# Refining an antibody Fv against a PTS EIIA type-4 domain-containing protein

Target sequence, from Bacillota: MEKRTIIACHGWLAEGFKSSLNLIVGEIPNLQTLNCFVTPEFDIEKSVEKIFSEPDIKNFDIYVFTDIMGGSVNNAFVKQLEKHSFHLFTNINLAMLIDHFLSHEDAEKLFEKIEKGEFRQIFCNHLLHDSSKWSVDDI

Starting Fv: VH: EVQLQQSGAELVRAGSSVKMSCKASGYTFTDFNMNWVKQRPGQGLEWIGYINPRKGKTKYNEKFKGKTTLTVDKSSSTAYMQLRSLTSEDSAVYFCARSNGPTRYLAMAYWGQGTTLTVSS VL: DIQMTQTTSSLSASLGDRVTISCRASQDVLNNLNWYQQKPDGTVKLLIYYLNILKSGVPSRFSGSGSGTDYSLTISNLEQEDIATYFCQQNFRGPVTFGGGTKLEIK

The structures and binding effects described here were all predicted by computation, not measured. Binder residues are labelled VH or VL and numbered sequentially along each chain, not by an antibody scheme.

The site centred on the target's helical stretch from Asn74 to Lys83. Around it lay Met69 and Gly70 in one loop, His84 to Phe86 in another, a strand bearing His87 and Leu88, and a helix presenting Phe111 among glutamates. Initially, VL covered Met69 and much of the central helix, while VH reached from Leu81 to the glutamates.

## Round 1. VH Pro102 to Leu and VL Tyr50 to Thr

The sequence containing these replacements was predicted to bind far more loosely than the start. VH Pro102 had rested against target Ser85, while VL Tyr50 had hydrogen-bonded to target Asn74 and lain against it and Val78. The variant could not be placed reliably. Threonine may have been too short to substitute for the ring, but neither replacement was tested alone.

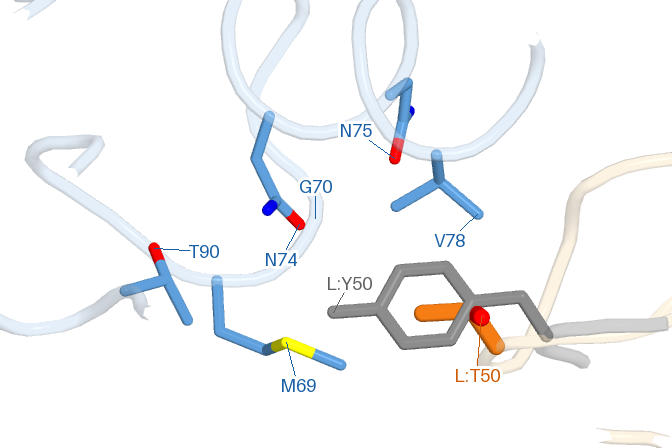
VL Tyr50 to Thr near target Asn74 and Val78, with the old side chain gray, the new one orange and target residues blue. Only one of the repeated predictions is pictured each time, with dashes for its possible hydrogen bonds; the text counts only contacts that most of the models share.

## Round 2. VL Ser56 to Arg

Compared with the start, this replacement gave weaker predicted binding. The backbone hydrogen bond to target Glu82 survived, but serine's side-chain bond disappeared. Arginine also brought a positive charge close to target Lys83, suggesting some repulsion.

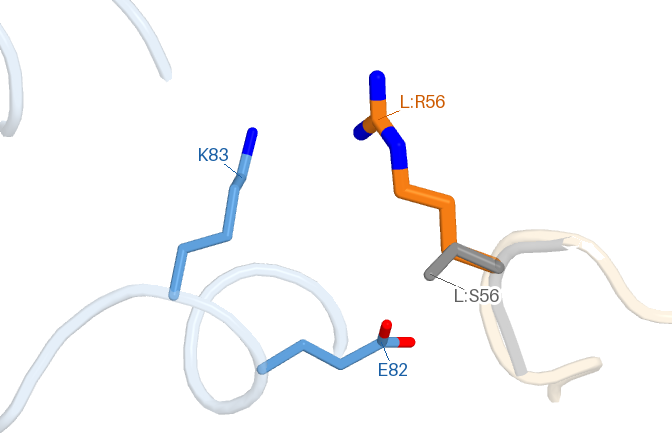
VL Ser56 to Arg beside target Glu82 and Lys83.

## Round 3. VL Asn31 to Ser and VL Tyr50 to Val

With these replacements, affinity was expected to fall sharply. VL Asn31 had only grazed target Met69 and Gly70, whereas VL Tyr50 had engaged the central helix. No dependable model of the complex emerged. A second large setback involving VL Tyr50 suggested that it mattered, without isolating its effect.

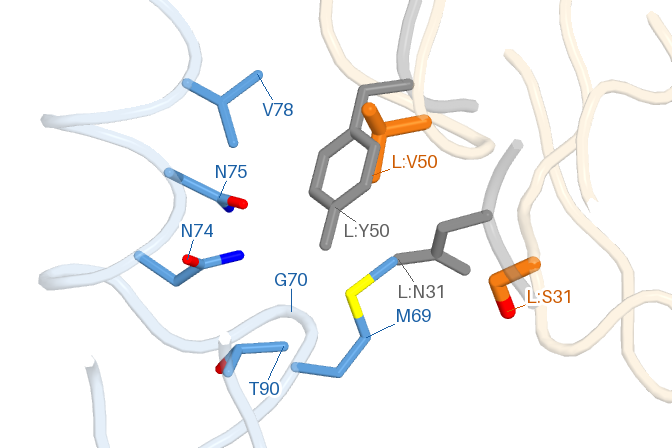
VL Tyr50 to Val and Asn31 to Ser near target Met69, Gly70, Asn74 and Val78.

## Round 4. VH Asn100 to Tyr and VL Tyr49 to Arg

Following these replacements, modelled binding was severely impaired. VH Asn100 had contacted target Leu81, and the framework residue VL Tyr49 had covered target Val78 and Glu82, hydrogen-bonding to the latter. The variant's placement was too uncertain to show which change was responsible.

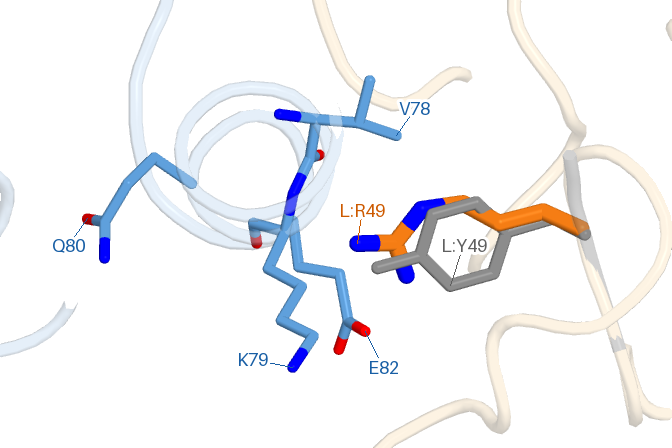
VL Tyr49 to Arg, overlaid on the earlier design's pose, near target Val78, Lys79 and Glu82.

## Round 5. VH Asn100 to Arg

The Fv carrying this replacement was predicted to bind more loosely than the start. Arginine kept the contact with target Leu81, reached His84 and Ser85, and hydrogen-bonded to the backbones of Leu81 and His84. Other gains included a salt bridge from VH Lys57 to target Glu108. However, VH Asp31 lost its hold on target Ser85, and VH Thr103 left target His87. Accommodating the long, charged side chain may have cost more than it returned.

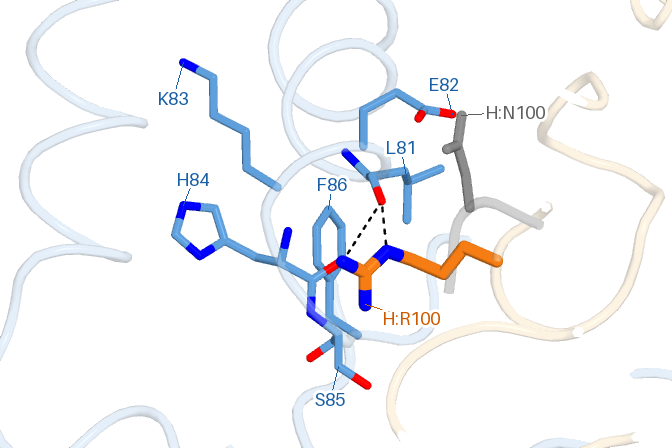
VH Asn100 to Arg beside target Leu81, His84 and Ser85.

## Round 6. VH Thr103 to Phe

This replacement was computed to bind worse than the start, which remained the best design so far. Threonine in this CDR-H3 position had touched target His87, and phenylalanine added Phe89 and Ala107. The broader contact did not explain the decline.

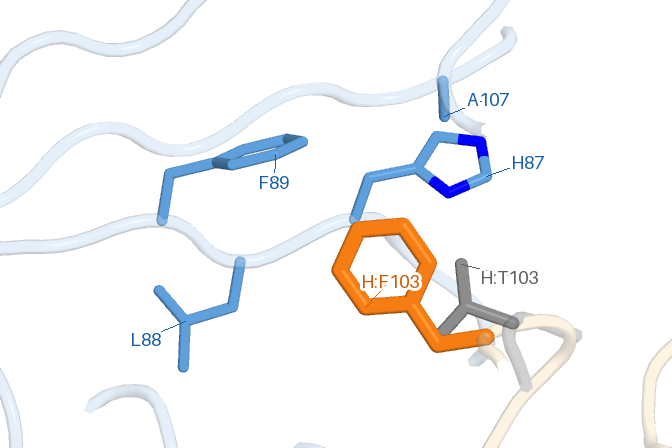
VH Thr103 to Phe among target His87, Phe89 and Ala107.

## Round 7. VL Asn31 to Phe

With this replacement, affinity was expected to increase. Where asparagine had scarcely reached target Met69 and Gly70, the new CDR-L1 ring settled against both. Methionine's flexible, nonpolar side chain and glycine's exposed backbone suit an aromatic face, which probably outweighed the lost contact between VH Thr103 and target His87. VL Phe31 was carried forward.

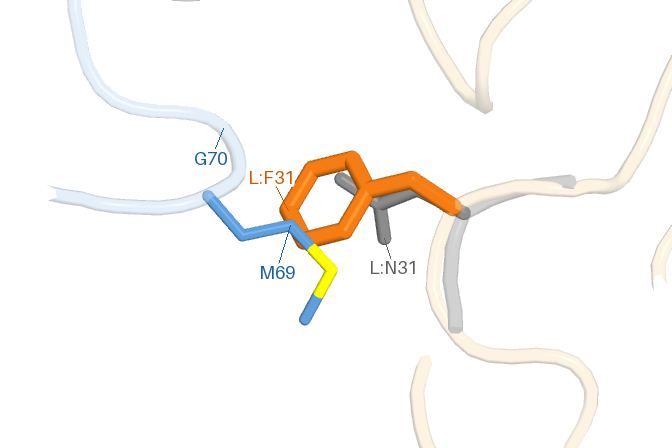
VL Asn31 to Phe beside target Met69 and Gly70.

## Round 8. VH Asp31 to Gln and VH Phe32 to Lys

After these CDR-H1 replacements, predicted binding fell far below that of the best design so far. There, VH Asp31 had formed a salt bridge with target Lys58 and a backbone hydrogen bond to Ser85, while VH Phe32 had leaned on target His84. The variant had no reliable binding geometry. Losing the negative charge, exchanging the ring for lysine, or both could have been responsible.

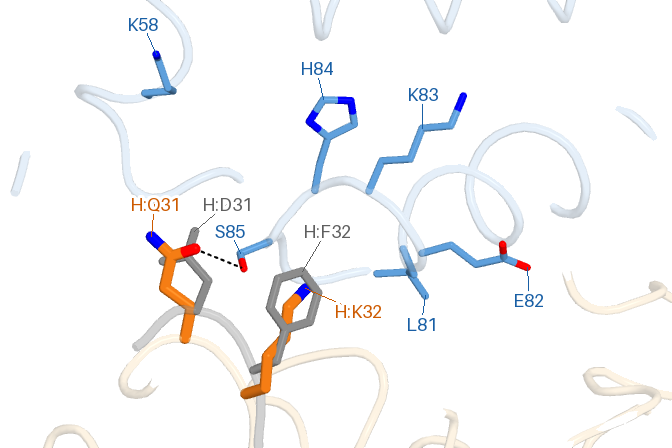
VH Phe32 to Lys and Asp31 to Gln near target Lys58, His84 and Ser85.

## Round 9. VH Tyr110 to Lys and VL Lys55 to Arg

The sequence with this pair was predicted to bind less tightly than the best design so far. Both original residues had only brushed target Glu82. VH Lys110 found no lasting contact, VL Arg55 remained marginal, and VL Ser56 lost a hydrogen bond to that glutamate. Extra positive charge nearby thus produced no salt bridge.

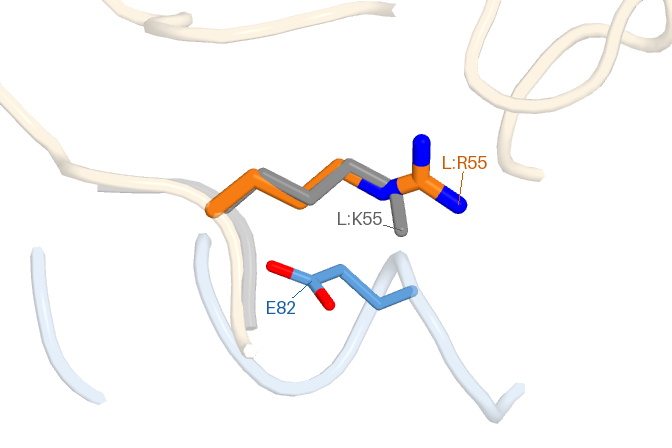
VL Lys55 to Arg near target Glu82.

## Round 10. VH Phe32 to Trp

Against the best design so far, this replacement had poorer computed binding. Tryptophan retained target His84 and reached Lys83, and VH Thr103 regained target His87. However, VH Arg98 lost its hydrogen bond to the backbone of target Glu82, perhaps the price of fitting a larger ring.

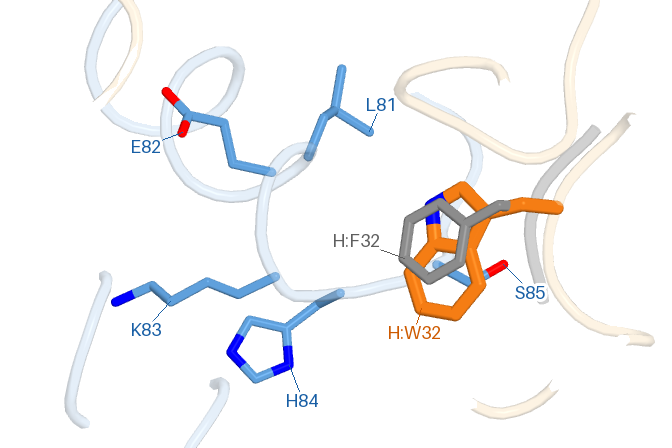
VH Phe32 to Trp beside target Glu82, Lys83 and His84.

## Round 11. VH Asn100 to Leu

With leucine here, affinity was predicted to rise. Asparagine had contacted target Leu81, whereas leucine lay against both Leu81 and Glu82. VL Lys55 also closed onto target Glu82, although VH Pro102 eased away from target Ser85. A medium-sized nonpolar side chain probably matched Leu81 better than either asparagine or arginine. VH Leu100 joined VL Phe31 in the best design so far.

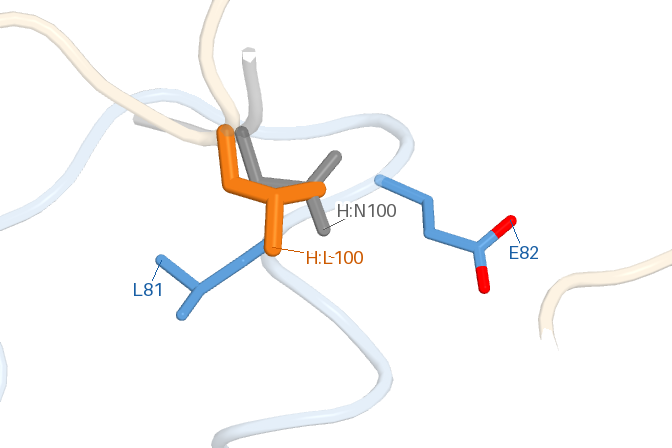
VH Asn100 to Leu beside target Leu81 and Glu82.

## Round 12. VH Leu100 to Asn and VL Leu30 to Gly

Following this pair, the modelled complex showed impaired binding. The restored asparagine still met target Leu81 and Glu82, but glycine gave up VL Leu30's contact with target Met69. A new backbone hydrogen bond between VH Gly101 and target Leu81, and contact between VH Pro102 and target Phe86, did not compensate. Lost nonpolar surface at either position was a plausible cause.

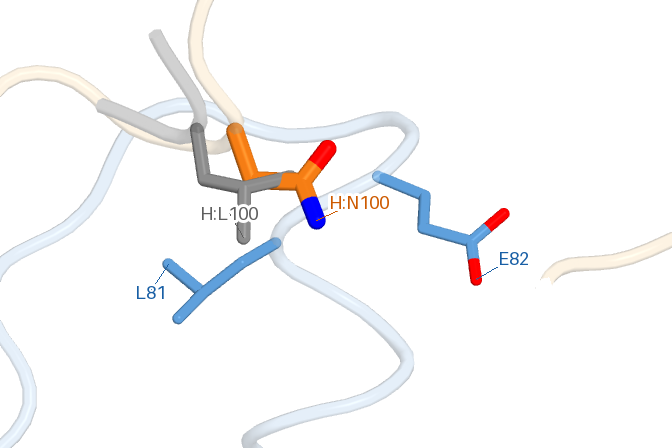
VH Leu100 to Asn beside target Leu81 and Glu82.

## Round 13. VH Phe32 to Val and VH Leu100 to Tyr

The Fv containing these replacements was predicted to bind much more loosely than the best design so far. VH Val32 lost target His84, while VH Tyr100 kept target Leu81 and Glu82 and hydrogen-bonded to the backbone of Lys79. The Fv shifted, gaining a salt bridge from VL Arg93 to target Glu115 but breaking the bonds from VH Asp31 to target Ser85 and from VH Arg98 to target Glu82. Either change in size could have driven the movement.

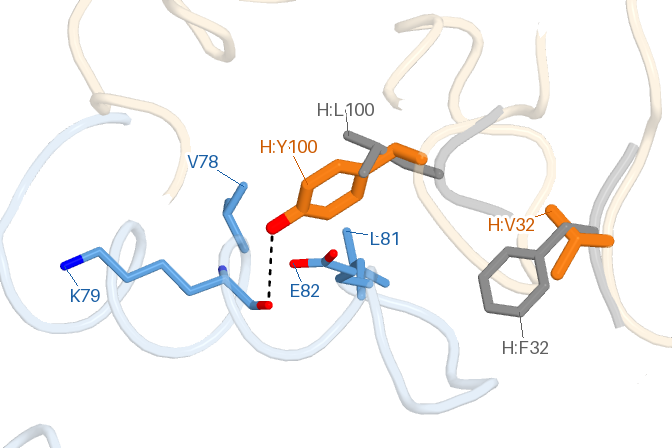
VH Leu100 to Tyr and Phe32 to Val with target Lys79, Leu81 and Glu82, the old binder overlaid on the new pose.

## Round 14. VL Tyr49 to Arg

Tested alone against the best design so far, this replacement gave far worse predicted binding. Like tyrosine, arginine contacted target Val78 and Glu82. It also formed a salt bridge with Glu82 and hydrogen bonds to the target backbone at Val78 and Lys79, while VL Lys55 lost its packing against Glu82. These polar gains apparently could not replace the ring's fit, perhaps because burying charge is costly.

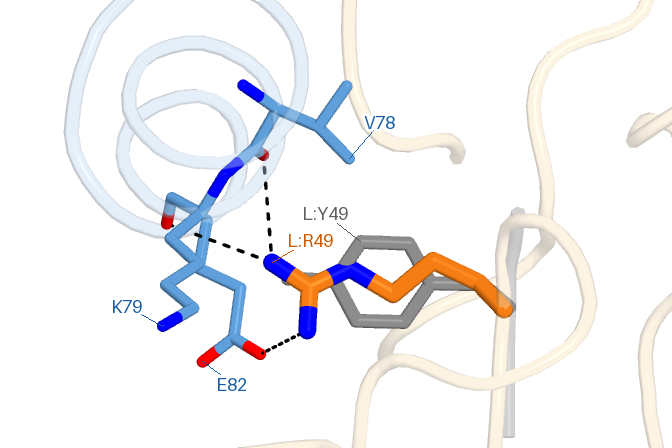
VL Tyr49 to Arg beside target Val78, Lys79 and Glu82.

## Round 15. VH Pro102 to His and VL Asn32 to Phe

With these replacements, affinity was expected to exceed that of the best design so far. Proline had only skimmed target Ser85 to His87. Histidine nestled against target Leu81, Leu88 and Phe111 and hydrogen-bonded to the backbone of Leu88. Neighbouring VH Gly101 gained backbone-to-backbone bonds with target Leu81 and Phe86, although VH Thr103 left target Phe111. VL Phe32 reached target Met69, where asparagine had made no consistent contact. Either replacement could have supplied the gain, and both were kept.

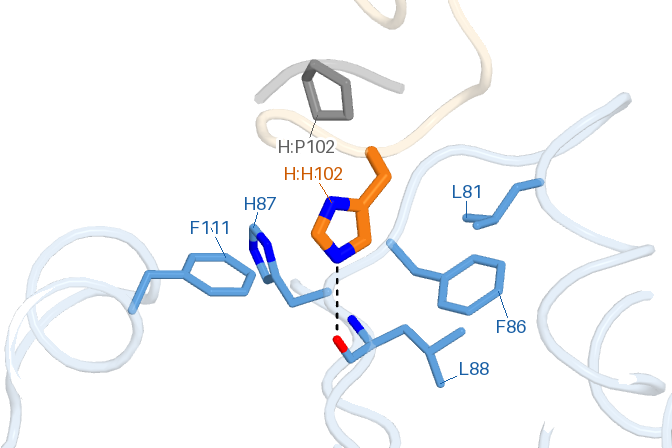
VH Pro102 to His among target Leu81, Leu88 and Phe111, the old binder overlaid on the new pose.

## The resulting design

The best design overall combined VH Leu100 and His102 with VL Phe31 and Phe32, and was predicted to bind far better than the start.

Final Fv: VH: EVQLQQSGAELVRAGSSVKMSCKASGYTFTDFNMNWVKQRPGQGLEWIGYINPRKGKTKYNEKFKGKTTLTVDKSSSTAYMQLRSLTSEDSAVYFCARSLGHTRYLAMAYWGQGTTLTVSS VL: DIQMTQTTSSLSASLGDRVTISCRASQDVLFFLNWYQQKPDGTVKLLIYYLNILKSGVPSRFSGSGSGTDYSLTISNLEQEDIATYFCQQNFRGPVTFGGGTKLEIK

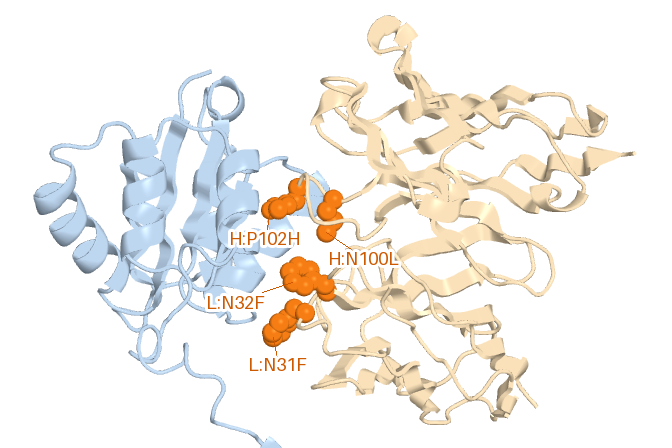
The final complex, with the target pale blue, the binder pale orange and side chains differing from the start as orange spheres.

## What this target wants from a binder

The predictions favored nonpolar cover for target Met69 and Gly70, supplied by VL Phe31 and flanked by VL Leu30 and Phe32. Near target Leu81 they favored leucine at VH 100, with VH Gly101 bonding to the backbone and VH His102 combining ring packing with a hydrogen bond. The evidence for VL 30, VL 32 and VH 102 came only from paired replacements.

They also favored keeping VL Tyr49, and probably VL Tyr50, over target Val78, a small hydrogen-bonding serine at VL 56, and phenylalanine at VH 32. VH Asp31 and Arg98 provided polar anchors. VH Arg104 paired with target Glu108 and Glu115, and VL Ile53 lay on the central helix, though neither was varied.

The changes to avoid were arginine at VL 49, VL 56 or VH 100, despite nearby target Glu82, and added aromatic bulk at VH 32 or VH 103. Extra contacts alone did not ensure better predicted binding.